User: A tryptophan sits on a helix in the binding site of my target, a vertebrate glutaredoxin-like protein.

Target: MKSGSRSCRDCDKREDPCPLCDEAKEVLKPYNNRFILQEVDITLPENAAWYERYKFDIPVLHLNGQFLMMHRVNISKLEKQLLKLEQQGAGG

Starting minibinder: PPPPYIQMNGGYPLTNEDMIRMFEIHLENVEEMKDQLSPEEFAREKEHGERRLEEYKRRLEAERQ

Co-folded model of the target and the binder:
């Protein structure tokens, strides 16, 4: 039986682990009705593979399963990609 | 048609090949944003992407041996 573990990590939930993630979400807010946002918490045990890979690269954004950008949001690229998908659906 | 889906920070395959492709795209994006970044930010992002890309190329080569 082992004791002496650190205190609960989840108990310190008030501090954001990624300020760039917060900035990215702010930039994305005006476009929220043009896409669905899903956030992954890489600190969860089931996501340890992403934590190992991405911890120095977050935020990492994918659009429809394809990587778009990391760290900072390129609005011109985002708008271009959203417009392309919207026209593709209309062009049918 | 359904709205597009943006996923932040995960949910995708994490093979060494996937990581290499990610960093290649990052480097292209940094070049596209050059006018929006300070020279110091541009240099840091370019160096970050190049270092990470080389790391995963080495991992992929080792994996395939």
């Amino acid at each position: 039986m082992k004791s002496g573990s650190r205190s609960c990590r989840d108990c310190d939930k008030r501090e954001d682990p990624c300020p760039l993630c917060d900035e990215a979400k702010e930039v994305l807010k005006p476009y929220n009705n043009r896409f669905i946002l899903q956030e992954v918490d890489i600190t969860l045990p089931e996501n340890a593979a992403w934590y190992e890979r991405y911890k120095f690269d977050i935020p990492v954004l994918h659009l429809n399963g394809q990587f778009l950008m990391m760290h900072r949001v390129n609005i011109s690229k985002l708008e271009k990609q959203l417009l392309k998908l919207e026209q593709q659906g209309a062009g049918g | 048609p359904p709205p597009p889906y943006i996923q932040m920070n995960g949910g995708y395959p994490l093979t060494n090949e996937d990581m290499i492709r990610m960093f290649e795209i990052h480097l292209e994006n940094v070049e596209e944003m050059k006018d929006q970044l300070s020279p110091e930010e541009f240099a840091r992002e370019k160096e970050h992407g190049e270092r990470r890309l080389e790391e995963y190329k080495r991992r992929l080569e080792a994996e395939r041996q």

How do they fit together?

Reply: The binder's strand pairs with target I36, Q38 and H62, its next loop passes that tryptophan, W50, and two helices cover target R53, F67 and M70. All structures and binding effects here are computed, not measured. Each round is compared with the template, the best design so far.

User: Are L14P, E47A and R52K harmful or helpful to the complex?

Reply: Helpful, by prediction, and all three enter the template. Binder P14 keeps target R53 and Y54 but leaves A49 and W50, while neighbouring P13 picks up W50. K52 loses arginine's salt bridge to target D57, and position 47 has no lasting contact either way. No single change can take the credit.

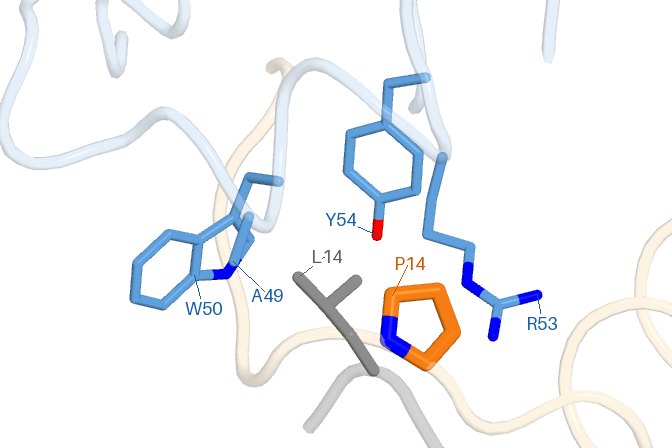
L14P beside target A49, W50, R53 and Y54, with the old side chain gray, the new orange and target residues blue. In every panel, a dashed line is a polar contact in that particular model; the description keeps to bonds found in a majority of the models.

User: Explain briefly how N9W with H26V changes binding.

Reply: It sharply erodes predicted binding. Binder N9 lies against target I58 and hydrogen-bonds to V60 through both backbone and side chain, while binder H26 rests on target M70 and H71. The variant cannot be placed reliably, so its contacts are unknown.

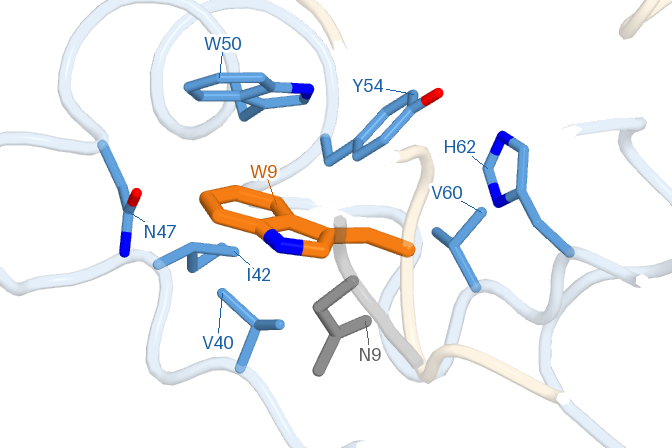
N9W near target V40, W50, Y54 and V60.

User: Is N9T with L37H favourable?

Reply: No, strongly unfavourable in the prediction, again with no trustworthy pose. Binder L37 only grazes target R72, which makes the better-connected N9 the likelier loss.

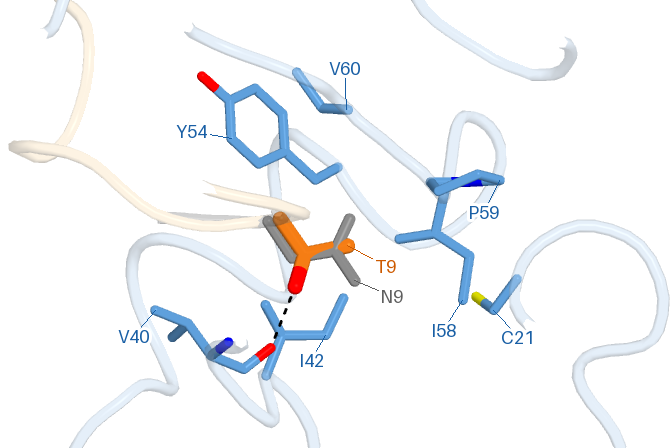
N9T near target I58, P59 and V60.

User: Do F23M, N29R and E45N harm or help?

Reply: They are predicted to harm greatly. Binder position 23 loses its packing against target M70, 29 its hydrogen bonds to target L68 and K77, and 45 its bond to target H71. Both helices give up contacts, so blame cannot be assigned.

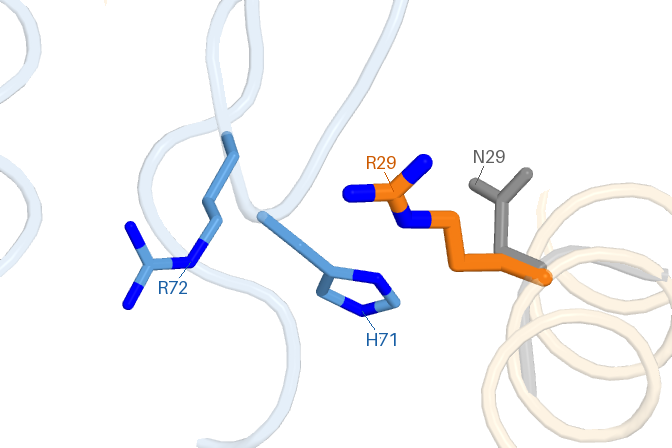
N29R near target H71 and R72, with the old binder laid onto the new pose.

User: How do Y5H, I6V and N9M change binding?

Reply: They erode predicted binding. Binder H5 keeps its backbone bonds but leaves target Q38, and V6 retains isoleucine's contacts. M9 abandons target V60 for V40, N47, W50 and Y54, and binder M8 loses a backbone bond to V40. The new packing may not repay the lost hydrogen bonds.

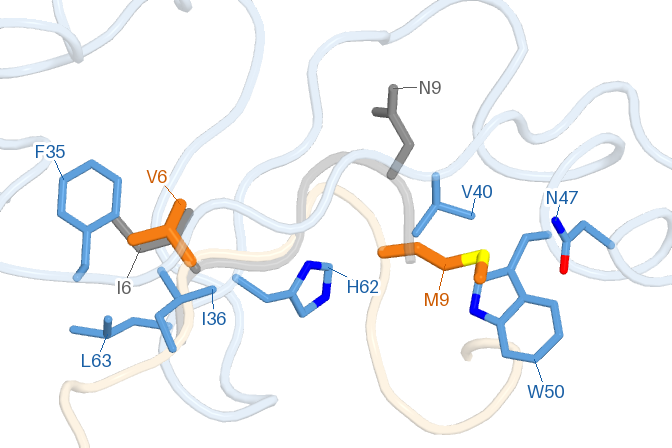
I6V and N9M with target F35, I36, V40 and W50.

User: Are N9T, M22Q and N29D favourable?

Reply: No, unfavourable as modelled. Binder T9 touches target V40 and drops both V60 bonds. Q22 gains a hydrogen bond to target Y54 but leaves M70, and D29 trades two hydrogen bonds for a salt bridge with target K77. The disturbed loop may again contribute.

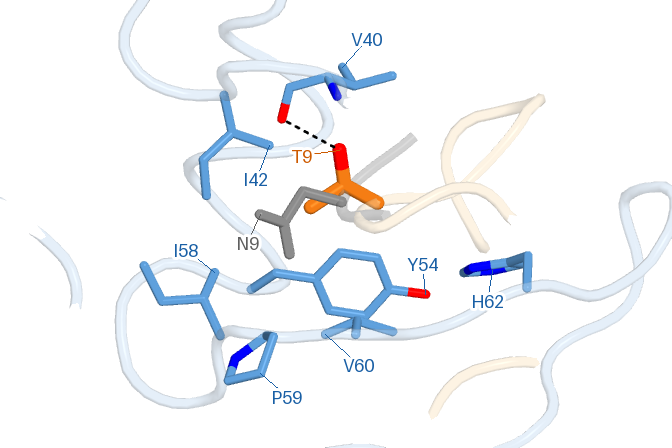
N9T among target V40, I58 and V60.

User: Is N9E alone harmful or helpful?

Reply: Very harmful, the prediction says. Glutamate keeps target I58 and the backbone pairing with V60, and adds P59, but loses the side-chain bond to V60's backbone. Asparagine's amide can donate a hydrogen bond and a carboxylate cannot, so this spot probably suits a short, neutral amide.

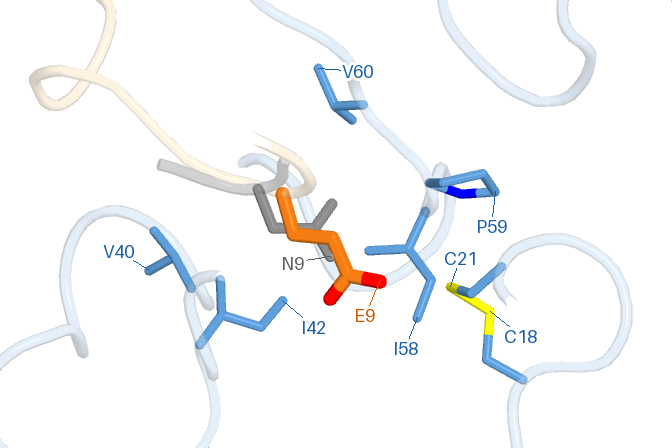
N9E beside target I58, P59 and V60.

User: What do P4Y and Y12P do to binding?

Reply: They boost predicted binding, and both join the template. Binder Y4 stays paired with target I36 and L85 remains in contact, while E86 replaces F35 and L63. P12 settles against target G65, where tyrosine only brushed W50 and Y54. Proline may stiffen the loop, but neither effect is isolated.

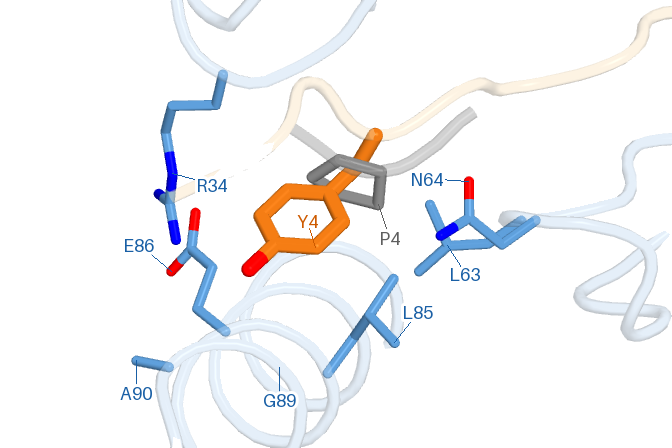
P4Y near target L63, L85 and E86.

User: Is Y4P with G10L favourable?

Reply: No, predicted to be strongly unfavourable. Binder P4 recovers its earlier contacts, and L10 presses on target Q38 and V40. Glycine skims five target residues there, so leucine may crowd the turn, though losing Y4 may also matter.

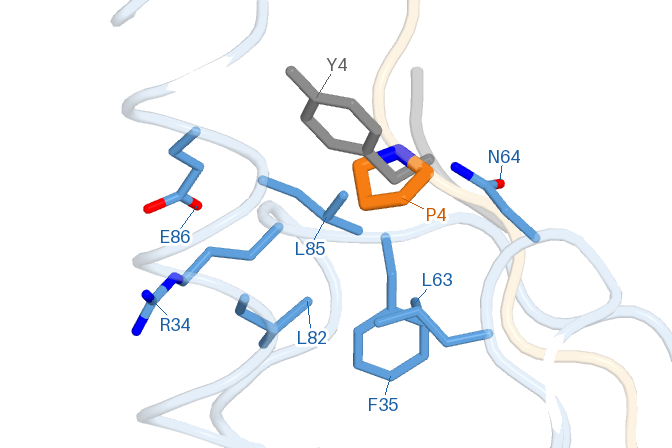
Y4P near target F35, L63, L85 and E86.

User: Are Q7S, N16E and E32H harmful or helpful?

Reply: Harmful, as computed. Binder S7 keeps backbone pairing with target H62 but loses glutamine's bonds to Q38 and G65. H32 lets go of target N74. E16 turns a hydrogen bond with target R53 into a salt bridge, apparently too little compensation.

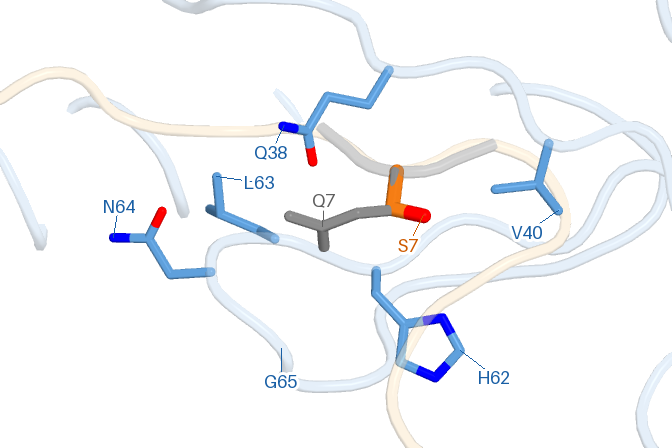
Q7S beside target Q38, H62 and G65.

User: How does E32D change binding?

Reply: It leaves predicted binding about as is. The shorter acid still hydrogen-bonds to target N74, which probably explains the tie. The template keeps E32.

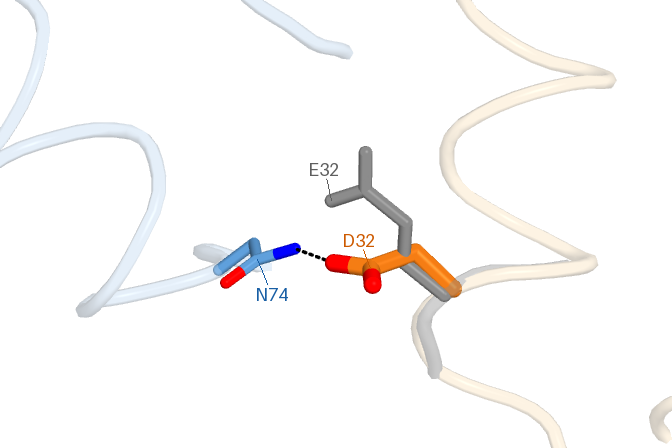
E32D beside target N74.

User: Is K52R a favourable change?

Reply: No, strongly unfavourable by prediction. Arginine regains its salt bridge with target D57 and its bond to R53's backbone, and touches F56. Elsewhere, binder H26 leaves target H71, and binder N29 switches from target N74 to L68 and K77. These contacts do not readily explain so large a drop.

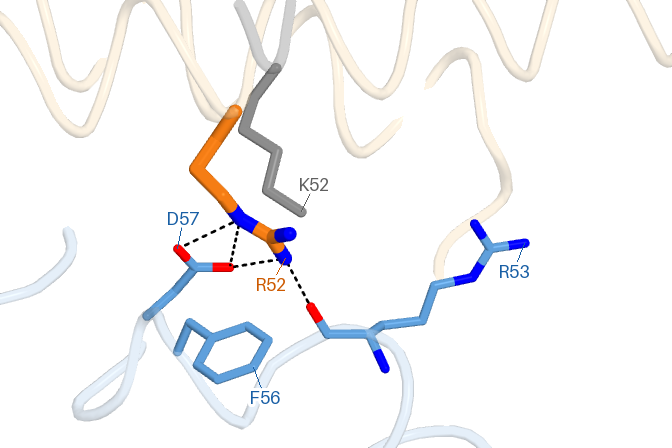
K52R with target R53, F56 and D57.

User: Do Q7A, N9D and K52T harm or help?

Reply: They do great harm to the modelled complex. Binder A7 keeps only its backbone pairing with target H62, and T52 loses a faint touch on target D57. D9 retains both bonds to target V60 and adds W50. Its charge may be costly there, or the missing glutamine may be responsible.

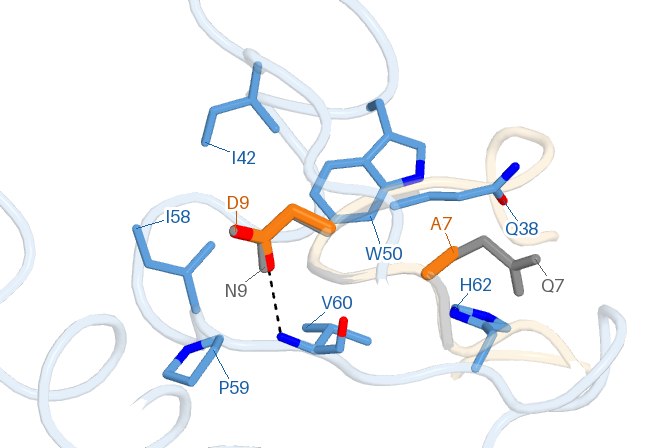
N9D and Q7A with target Q38, W50, V60 and H62.

User: What does P13L do?

Reply: It boosts predicted binding and enters the template. Proline touches only target W50, whereas leucine covers A49 too. Binder G10 gains a backbone bond to target Y54, although binder M19 and M22 lose that tyrosine. Broader hydrophobic cover and a freer backbone plausibly account for the gain.

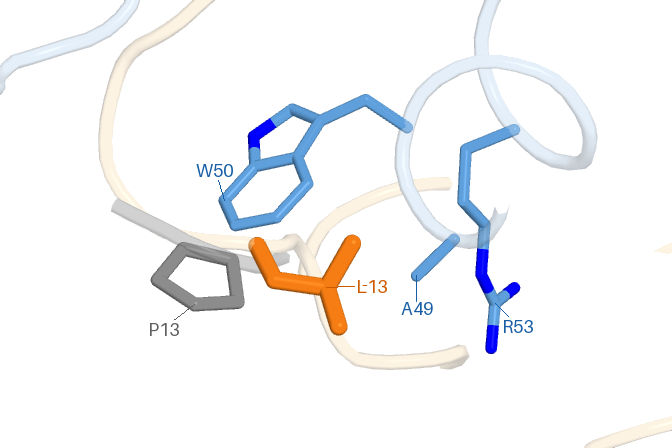
P13L beside target A49, W50 and R53.

User: Is I6H favourable?

Reply: No, it is expected to be highly unfavourable. Binder I6 nestles against target F35 and L37 and pairs with I36 and Q38. Histidine holds none of these, the pose shifts, and binder Y4 loses target I36 and L85. A polar ring seems ill suited to this greasy patch.

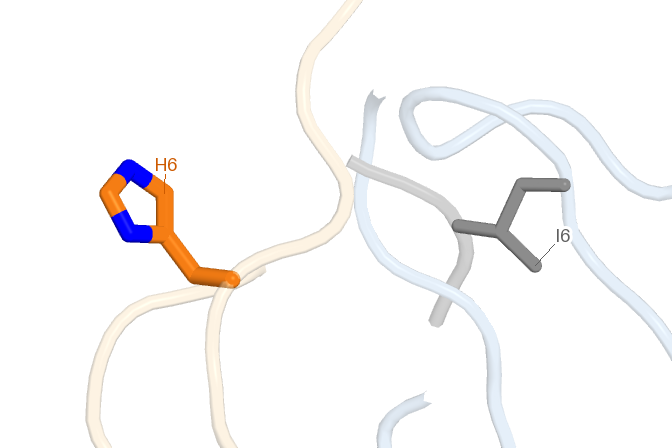
I6H, with the old binder laid onto the new pose and no target residue near enough to draw.

User: Is I6R with M33I harmful or helpful?

Reply: Severely harmful, by prediction. Binder I33 still touches target N74, but R6 loses isoleucine's contacts, the pose moves and binder Y4 again loses its grip. The resemblance to I6H points to position 6, where a charge would be costly to bury.

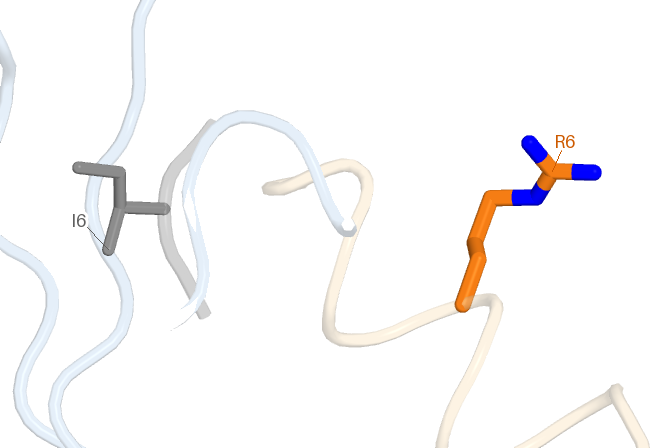
I6R, with the old binder laid onto the new pose and no target residue within drawing range.

User: Which design is best overall?

Reply: The template carrying P4Y, Y12P, P13L, L14P, E47A and R52K. It is predicted to bind far better than the start, with a confidently modelled interface.

Final sequence: PPPYYIQMNGGPLPTNEDMIRMFEIHLENVEEMKDQLSPEEFAREKAHGERKLEEYKRRLEAERQ

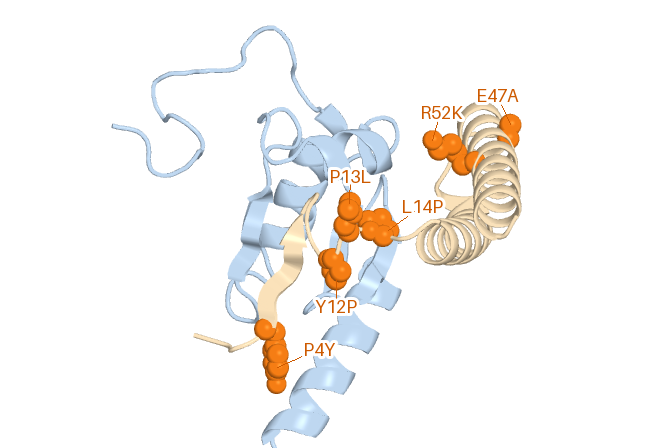
The final complex, with the target pale blue, the binder pale orange and changed side chains as orange spheres.

User: What does this target want from a binder?

Reply: The predictions favour a paired strand with hydrophobic I6 against target F35 and L37, Q7 reaching target Q38 and G65, and M8 on target P59 and L61. In the binder's loop they favour asparagine at 9 for target V60, probably glycine at 10, and leucine at 13 over target A49 and W50.

On the helices, the best model sets nonpolar M22, F23 and I25 against the target's F67 and M70 patch. Polar N29 and either acid at 32 meet target N74, and binder E45 meets target H71, though most of these roles are not tested singly.

The predictions argue against histidine or arginine at 6, any tested replacement of N9, and arginine at 52, where an added salt bridge comes with much weaker computed binding.